# Mutational analysis of a nanobody against a Fusobacterium DUF4878 protein

The target was a DUF4878 domain-containing protein from Fusobacterium, possibly a single domain of it. The site examined comprised helices, loops and β-strands bearing both hydrophobic and polar side chains.

Target sequence: MKKIFILMILGIFLTSCSNIGKREEITLKEKESLIVLIEDIKNNLQKGETELLEKTLIPSIRNNFAKDEIQNINFSKVNIFNSKPKFLGERATNIVGFNVQSSTIYYEVEYQLKNEEWKIVKFKERRR

Starting nanobody (VHH) sequence: EVQLVESGGGLVQAGGSLRLSCVASGILIILSSIAWYRQPPGNERDWVATIVFIFIDYADSVKGRFTVSRDNAKNTLYLQMNSLEPEDTATYYCWDKKNNIWGQGTLVTVSS

Predicted starting complex, target first:
């Protein structure tokens, strides 16, 4: 696993590359681990437990995490649902919805497999 | 009909604190993307902070001094402003992004 070179410093296509951490295919077990992780996060939230979500977020998202405000949410009254993840190599995407009464907010969520762990690398409100 | 009503503005000495409120009706604030903006006298509106469900983001100029919180039972958003500086003098507004609805604003004046 080498740098790739490189590259970058000198600017010539140097943009290379490597086979560092970017497999075109992941195992069924790795795919299943994301599905399990999503369910564990949802179950923990419904108990008022946020640590697994915090750990799963990358730092740039985690720094904006409103931990104290989440504790004021009665998740027993929040329906949390998600689409089946779509996998592309070590990345995955889905839609996560949160419903309270007649109101629903949807998020587009992206996941990245890093060091044998899934991380949330994007969590953005979906307009549609 | 969506409505936002700000309150809590006033005159305060530099170094002081104020808490602003934004009471919402017609939307559930817990699921809404709501922002605080401020408009200094004679200037454009500047973004202050945004809360979207479980995430909050702040402008660099207010990080560490301002804190957004919610009271979901009262459908109310708060802006706690500490260590106030004269540069914080502005009319403060809350804004519901989805419906593009602004409150009427509440004036904060920070004297030196």
């Amino acid at each position: 696993m080498k740098k790739i070179f490189i590259l970058m410093i000198l600017g010539i296509f140097l943009t290379s590359c490597s086979n560092i951490g970017k497999r075109e295919e992941i195992t069924l077990k790795e795919k299943e681990s994301l599905i399990v992780l999503i369910e564990d996060i949802k179950n923990n939230l419904q108990k008022g437990e946020t640590e697994l979500l915090e750990k799963t977020l990358i730092p740039s998202i985690r720094n904006n995490f409103a931990k104290d405000e989440i504790q004021n949410i009665n998740f027993s009254k929040v329906n949390i649902f998600n689409s089946k993840p779509k996998f592309l190599g070590e990345r995955a995407t889905n839609i996560v919805g949160f419903n309270v009464q007649s109101s629903t907010i949807y998020y587009e969520v992206e996941y990245q497999l890093k060091n044998e762990e899934w991380k949330i690398v994007k969590f953005k409100e979906r307009r549609r | 009909e969506v409505q936002l009503v700000e309150s809590g503005g006033g005159l305060v000495q530099a170094g002081g604190s104020l808490r602003l409120s934004c009471v919402a009706s017609g939307i559930l604030i817990i699921l809404s993307s709501i922002a605080w903006y401020r408009q200094p006298p004679g200037n454009e509106r500047d973004w202050v902070a945004t809360i979207v469900f479980i995430f909050i983001d702040y402008a660099d100029s207010v990080k560490g001094r301002f804190t957004v919180s919610r009271d979901n039972a009262k459908n109310t958003l708060y802006l706690q402003m500490n260590s106030l500086e004269p540069e914080d003098t502005a009319t403060y507004y809350c804004w519901d992004k989805k419906n593009n609805i602004w409150g009427q604003g509440t004036l904060v004046t920070v004297s030196s």

Residues were numbered sequentially along each chain, without an antibody scheme. All structures and binding effects were computed, not measured. The starting binder could not be placed reliably on the target, and each design was made from, and compared with, the best design so far.

## 1. F53Y/F55M

Following F53Y/F55M, the binder was predicted to bind less tightly. These CDR2 mutations added a hydroxyl to one ring and replaced another with a flexible chain. Neither design had a dependable pose, so contacts could not explain the difference.

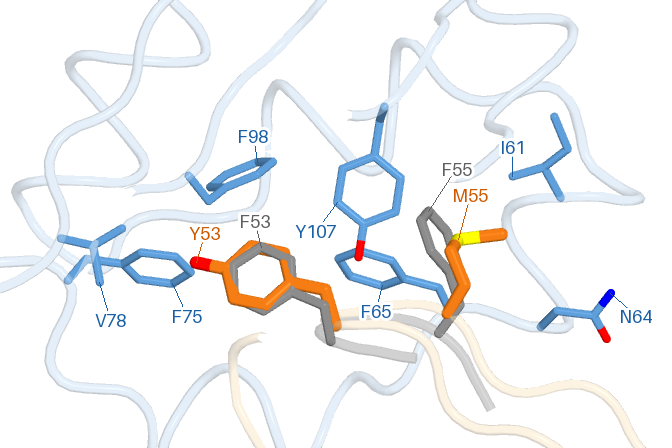
F53Y/F55M near target F65, F75 and F98, with old side chains in gray, new ones in orange and target residues in blue. Dashes in these pictures mark polar contacts in a single prediction; only those that persist from model to model count as bonds in the text.

## 2. I54K/F55I

I54K/F55I was predicted to be affinity-reducing. It put a charge into a hydrophobic stretch of CDR2 and removed an aromatic ring. The binding mode remained unresolved, and the starting sequence was kept.

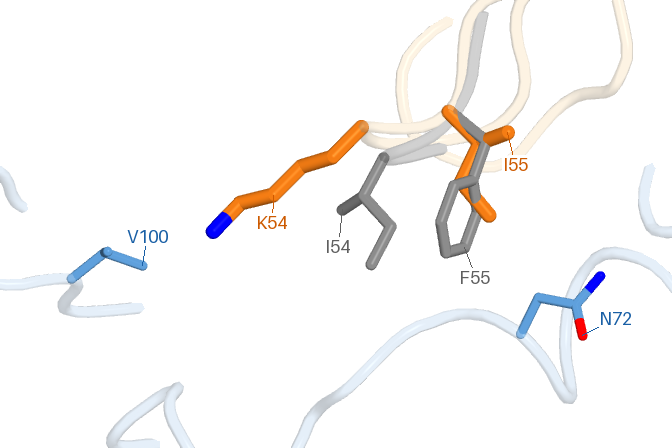
I54K/F55I near target N72 and V100, with the old binder overlaid on the new pose.

## 3. L31I/D57Y

Against the starting design, L31I/D57Y was predicted to give a better binder, and it was carried forward. A defined pose emerged, with CDR1 residue I31 resting on target F98, N99, V100, S103 and I105, and CDR2 residue Y57 against target N64. The β-branched isoleucine may have fitted the strand surface, while tyrosine offered a broader face than aspartate, but their contributions could not be separated.

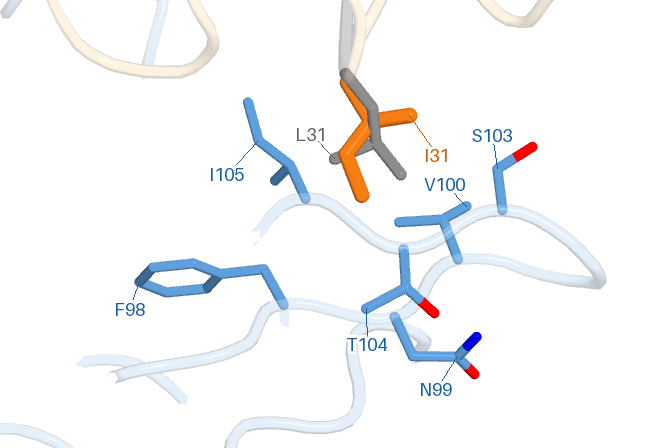
L31I beside target F98, V100, S103 and I105.

## 4. L28F/F55L

With L28F/F55L, predicted binding weakened. In CDR1, F28 kept the leucine's contacts with target V100 and Q101 and added S103. Binder L55 still met target I61, F65 and F123 but no longer reached N64, and binder F53 lost target I73. Leucine perhaps covered this patch less fully than a ring.

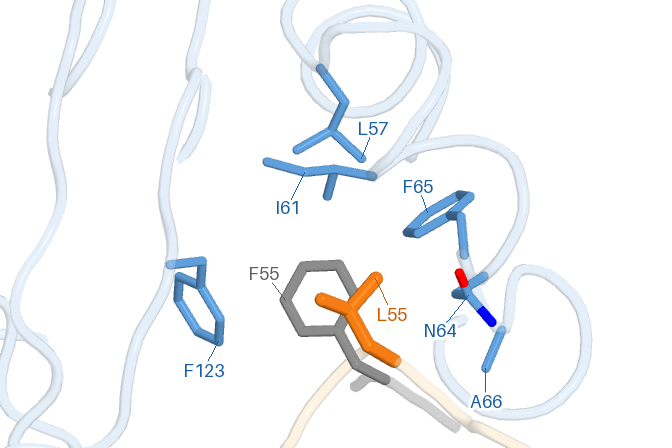
F55L among target I61, N64, F65 and F123.

## 5. F55I/Y57R

F55I/Y57R was classed as strongly affinity-reducing in the predictions. Binder F55 had lain against target I61, N64, F65 and F123, and binder Y57 against N64. Without these rings no reliable pose was found, suggesting that at least one helped to anchor CDR2.

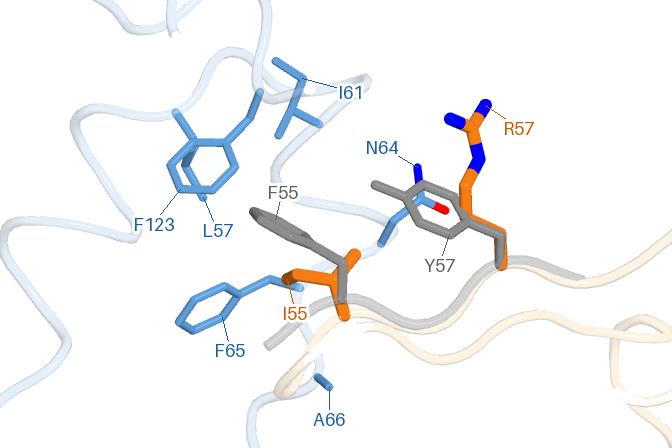
F55I/Y57R overlaid on the earlier pose, near target I61, N64, F65 and F123.

## 6. S32H/I54L

S32H/I54L was expected to yield a better binder and became the best design so far. In CDR1, H32 grazed target S103, whereas serine had made no lasting contact. Binder L54 retained the backbone hydrogen bond to target A66 and the contact with I70, but lost F65. Binder F53 exchanged target F75 for I105. These modest shifts did not clearly explain the gain.

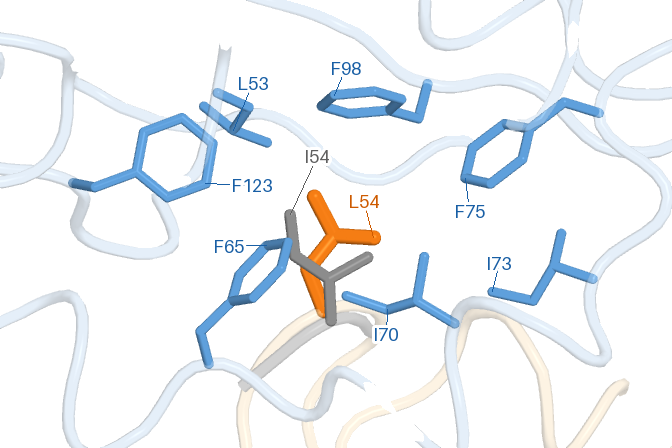
I54L among target F65, I70, I73 and F75.

## 7. I30F/I31F

Following I30F/I31F, the binder was predicted to bind far less tightly. Binder I30 had contacted target I73, and binder I31 had sat on target F98, V100, S103 and I105. The variant could not be positioned with confidence, possibly because adjacent rings were too bulky for this surface.

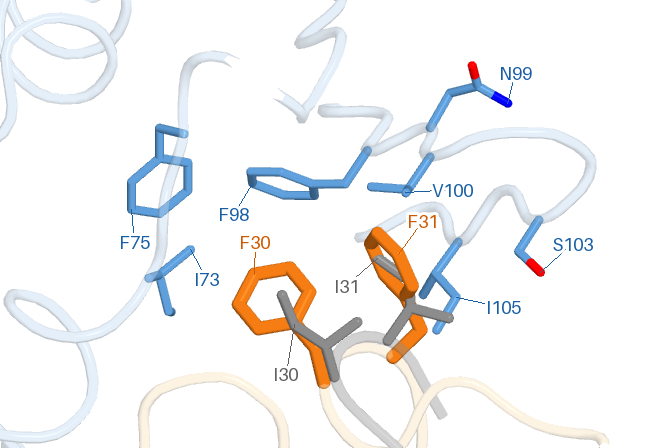
I30F/I31F near target I73, F98, V100 and I105.

## 8. F53I/Y57W

The predicted effect of F53I/Y57W was a large reduction in affinity. Binder I53 kept target F98 and Y107 but lacked the phenylalanine's reach to I73 and I105. Binder W57 met target R62 instead of N64. Among other changes, binder F55 also lost N64, and binder V52 its backbone hydrogen bond to target Y107. A smaller side chain at 53 and a larger one at 57 may together have unseated CDR2.

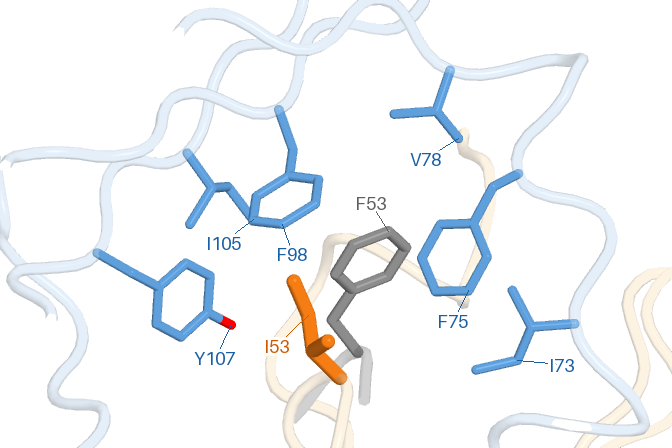
F53I among target I73, F98, I105 and Y107.

## 9. L54I/K98R

Relative to the best design so far, L54I/K98R was predicted to leave a poorer binder. Binder I54 regained target F65, and framework residue R70 formed a salt bridge with target E69. However, CDR3 residue R98 lay near target R128, where the lysine had had no steady partner, and binder K97 lost target R127. Repulsion between the arginines may have contributed.

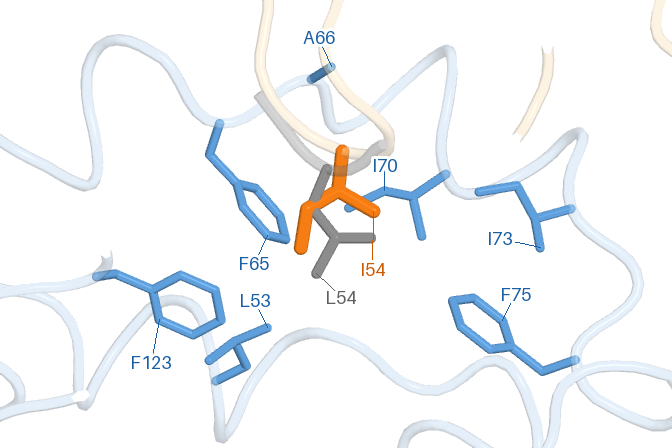
L54I among target F65, A66, I70 and I73.

## 10. F53Y/F55A

After F53Y/F55A, modelled binding was much weaker and no credible pose remained. Binder F53 had contacted target I73, F98, I105 and Y107, while binder F55 had spanned target I61, N64, F65, Y107 and F123. Alanine probably left that patch uncovered, and the tyrosine hydroxyl may have been hard to bury.

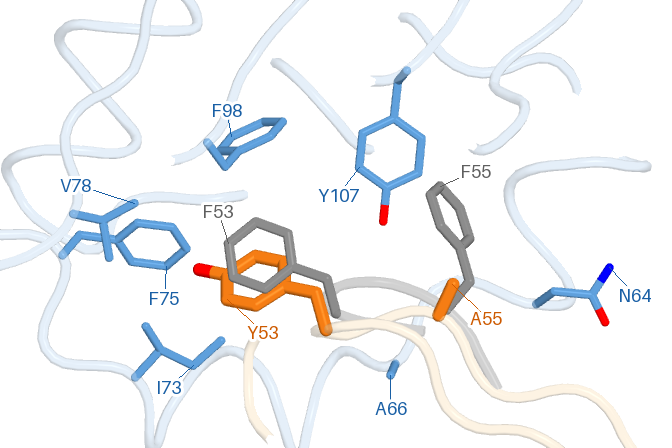
F53Y/F55A overlaid on the earlier pose, near target N64, I73, F98 and Y107.

## 11. L28P/I34M

L28P/I34M was predicted to be strongly affinity-enhancing, and both CDR1 mutations were retained. Binder P28 touched target V100 and S103, in place of V100 and Q101, while position 34 had no stable target contact before or after. Binder I30 moved from target I73 to F75 and V78, and binder I31 also reached V78, although binder F53 lost target I73 and binder V52 its hydrogen bond to target Y107. Proline may have fixed the loop in a favorable shape, or methionine may have altered its support.

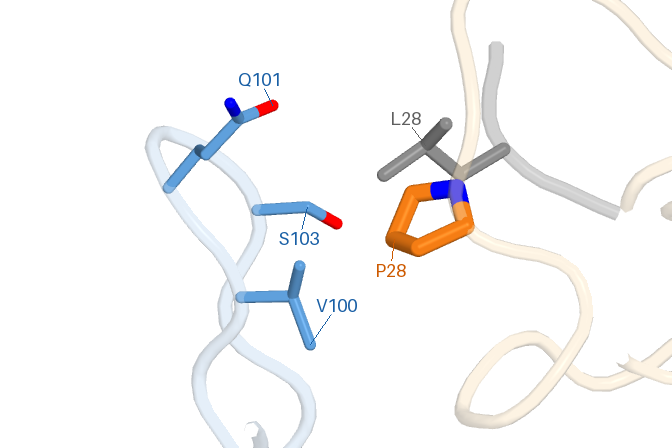
L28P beside target V100, Q101 and S103.

## 12. I31N/K98Y

I31N/K98Y was predicted to make the binder far poorer, and its pose became uncertain. Binder I31 had covered a largely hydrophobic surface including target V78, F98, V100 and I105, which a polar asparagine would be unlikely to suit. Binder K98 had touched target I105 and hydrogen-bonded to the T104 backbone, so either mutation could have been responsible.

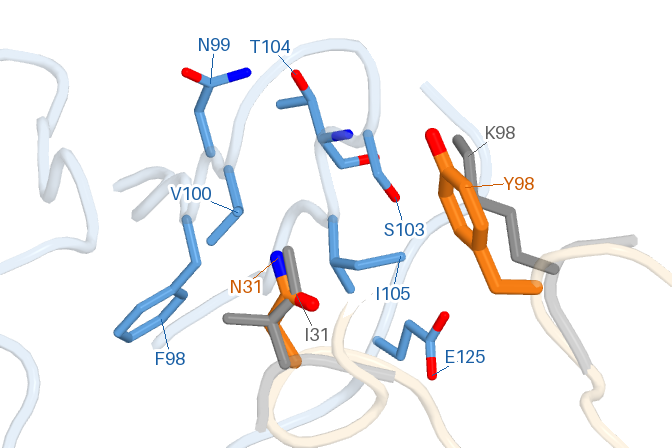
I31N/K98Y overlaid on the earlier pose, near target F98, V100, T104 and I105.

## 13. S33G/F55W

Following S33G/F55W, much looser binding was expected. Glycine removed the hydrogen bond from CDR1 residue S33 to target E125. Binder W55 kept the phenylalanine's contacts and added target Y107, but the pose shifted, with binder I30 leaving target F75 for V100 and binder I31 losing target V78 and N99. The larger ring or the missing hydrogen bond may have displaced CDR1.

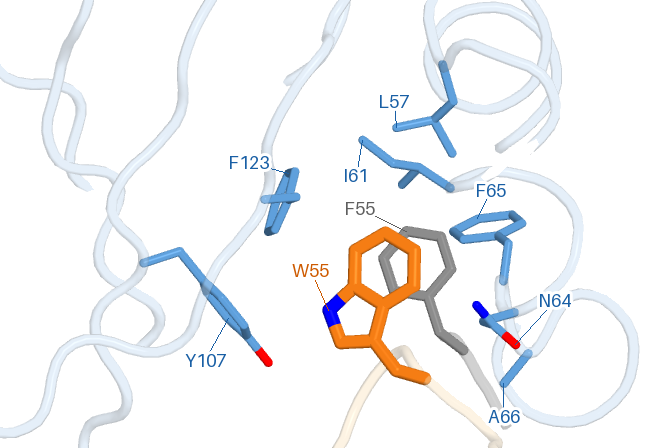
F55W among target L57, I61, F65, Y107 and F123.

## 14. F53R/K97Y

F53R/K97Y was computed to reduce affinity sharply, leaving no trustworthy pose. Binder F53 had nestled among target L53, F75, F98 and F123, an environment in which a charge would probably be costly. Tyrosine also could not reproduce the salt bridge between binder K97 and target E125.

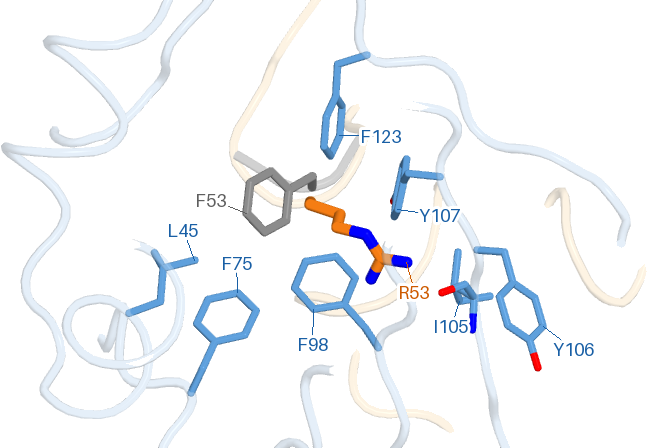
F53R overlaid on the earlier pose, near target F75, F98 and F123.

## 15. L54I/K97R

Against the best design so far, L54I/K97R gave a much poorer predicted binder. Binder I54 kept target F65, I70 and the A66 hydrogen bond, but lost I73 and F75. Binder R97 preserved the salt bridge to target E125 while pressing against the like-charged R127. Binder I30 and I31 both left target V78. Reduced hydrophobic contact and charge repulsion were both plausible causes.

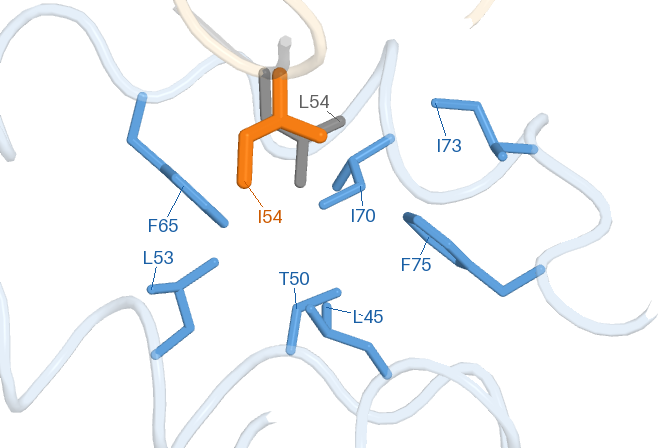
L54I among target F65, I70, I73 and F75.

## 16. I31L/Y57N

With I31L/Y57N, predicted binding was far weaker. Binder L31 gained target T104 but lost V78 and F98. Binder N57 stayed against target N64 and added a hydrogen bond to it, while binder P28 lost target V100 and S103, and binder I30 lost target F75. New hydrogen bonds, here and elsewhere, apparently did not offset the poorer seating of CDR1.

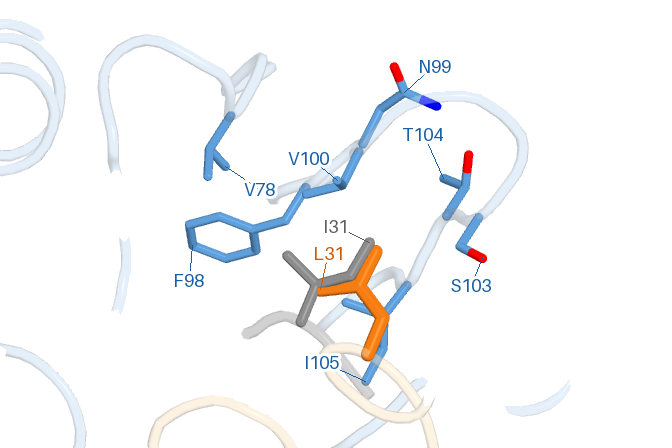
I31L beside target V78, F98, T104 and I105.

## Requirements of the interface

Design 11 was the best overall, with a confidently modelled interface and far stronger predicted binding than the start. It carried L28P, L31I, S32H, I34M, I54L and D57Y.

Final sequence: EVQLVESGGGLVQAGGSLRLSCVASGIPIIIHSMAWYRQPPGNERDWVATIVFLFIYYADSVKGRFTVSRDNAKNTLYLQMNSLEPEDTATYYCWDKKNNIWGQGTLVTVSS

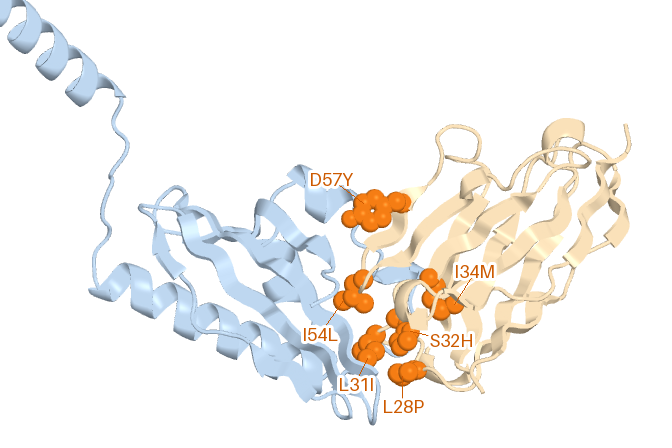
The final complex, with the target in pale blue, the binder in pale orange and side chains differing from the start as orange spheres.

Because mutations were always paired, individual preferences remained inferences. In CDR2, the predictions favored phenylalanine at 53, against target L53, F75, F98 and F123; leucine at 54, against target F65, I70, I73 and F75; and phenylalanine at 55, against target L57, I61, F65 and F123. Binder Y57 lay on target N64, and backbone hydrogen bonds joined binder L54 and I56 to target A66 and N64, respectively. In CDR1, they favored proline at 28, accompanied by M34, and isoleucines at 30 and 31, together covering target F75, V78, F98, V100 and I105.

Polar contacts bordered this core. Binder H32 hydrogen-bonded to target S103, binder S33 and K97 engaged target E125, and binder K98 bonded to the backbone of target T104. Framework residues 69–72 met target residues 69–72.

The predictions disfavored designs with polar or charged side chains at binder positions 31, 53 or 54, rings at 30 and 31, any tested replacement of F55 or Y57, or arginine at 97 or 98, near target R127 and R128. Overall, they favored closely fitting hydrophobic side chains over added bulk.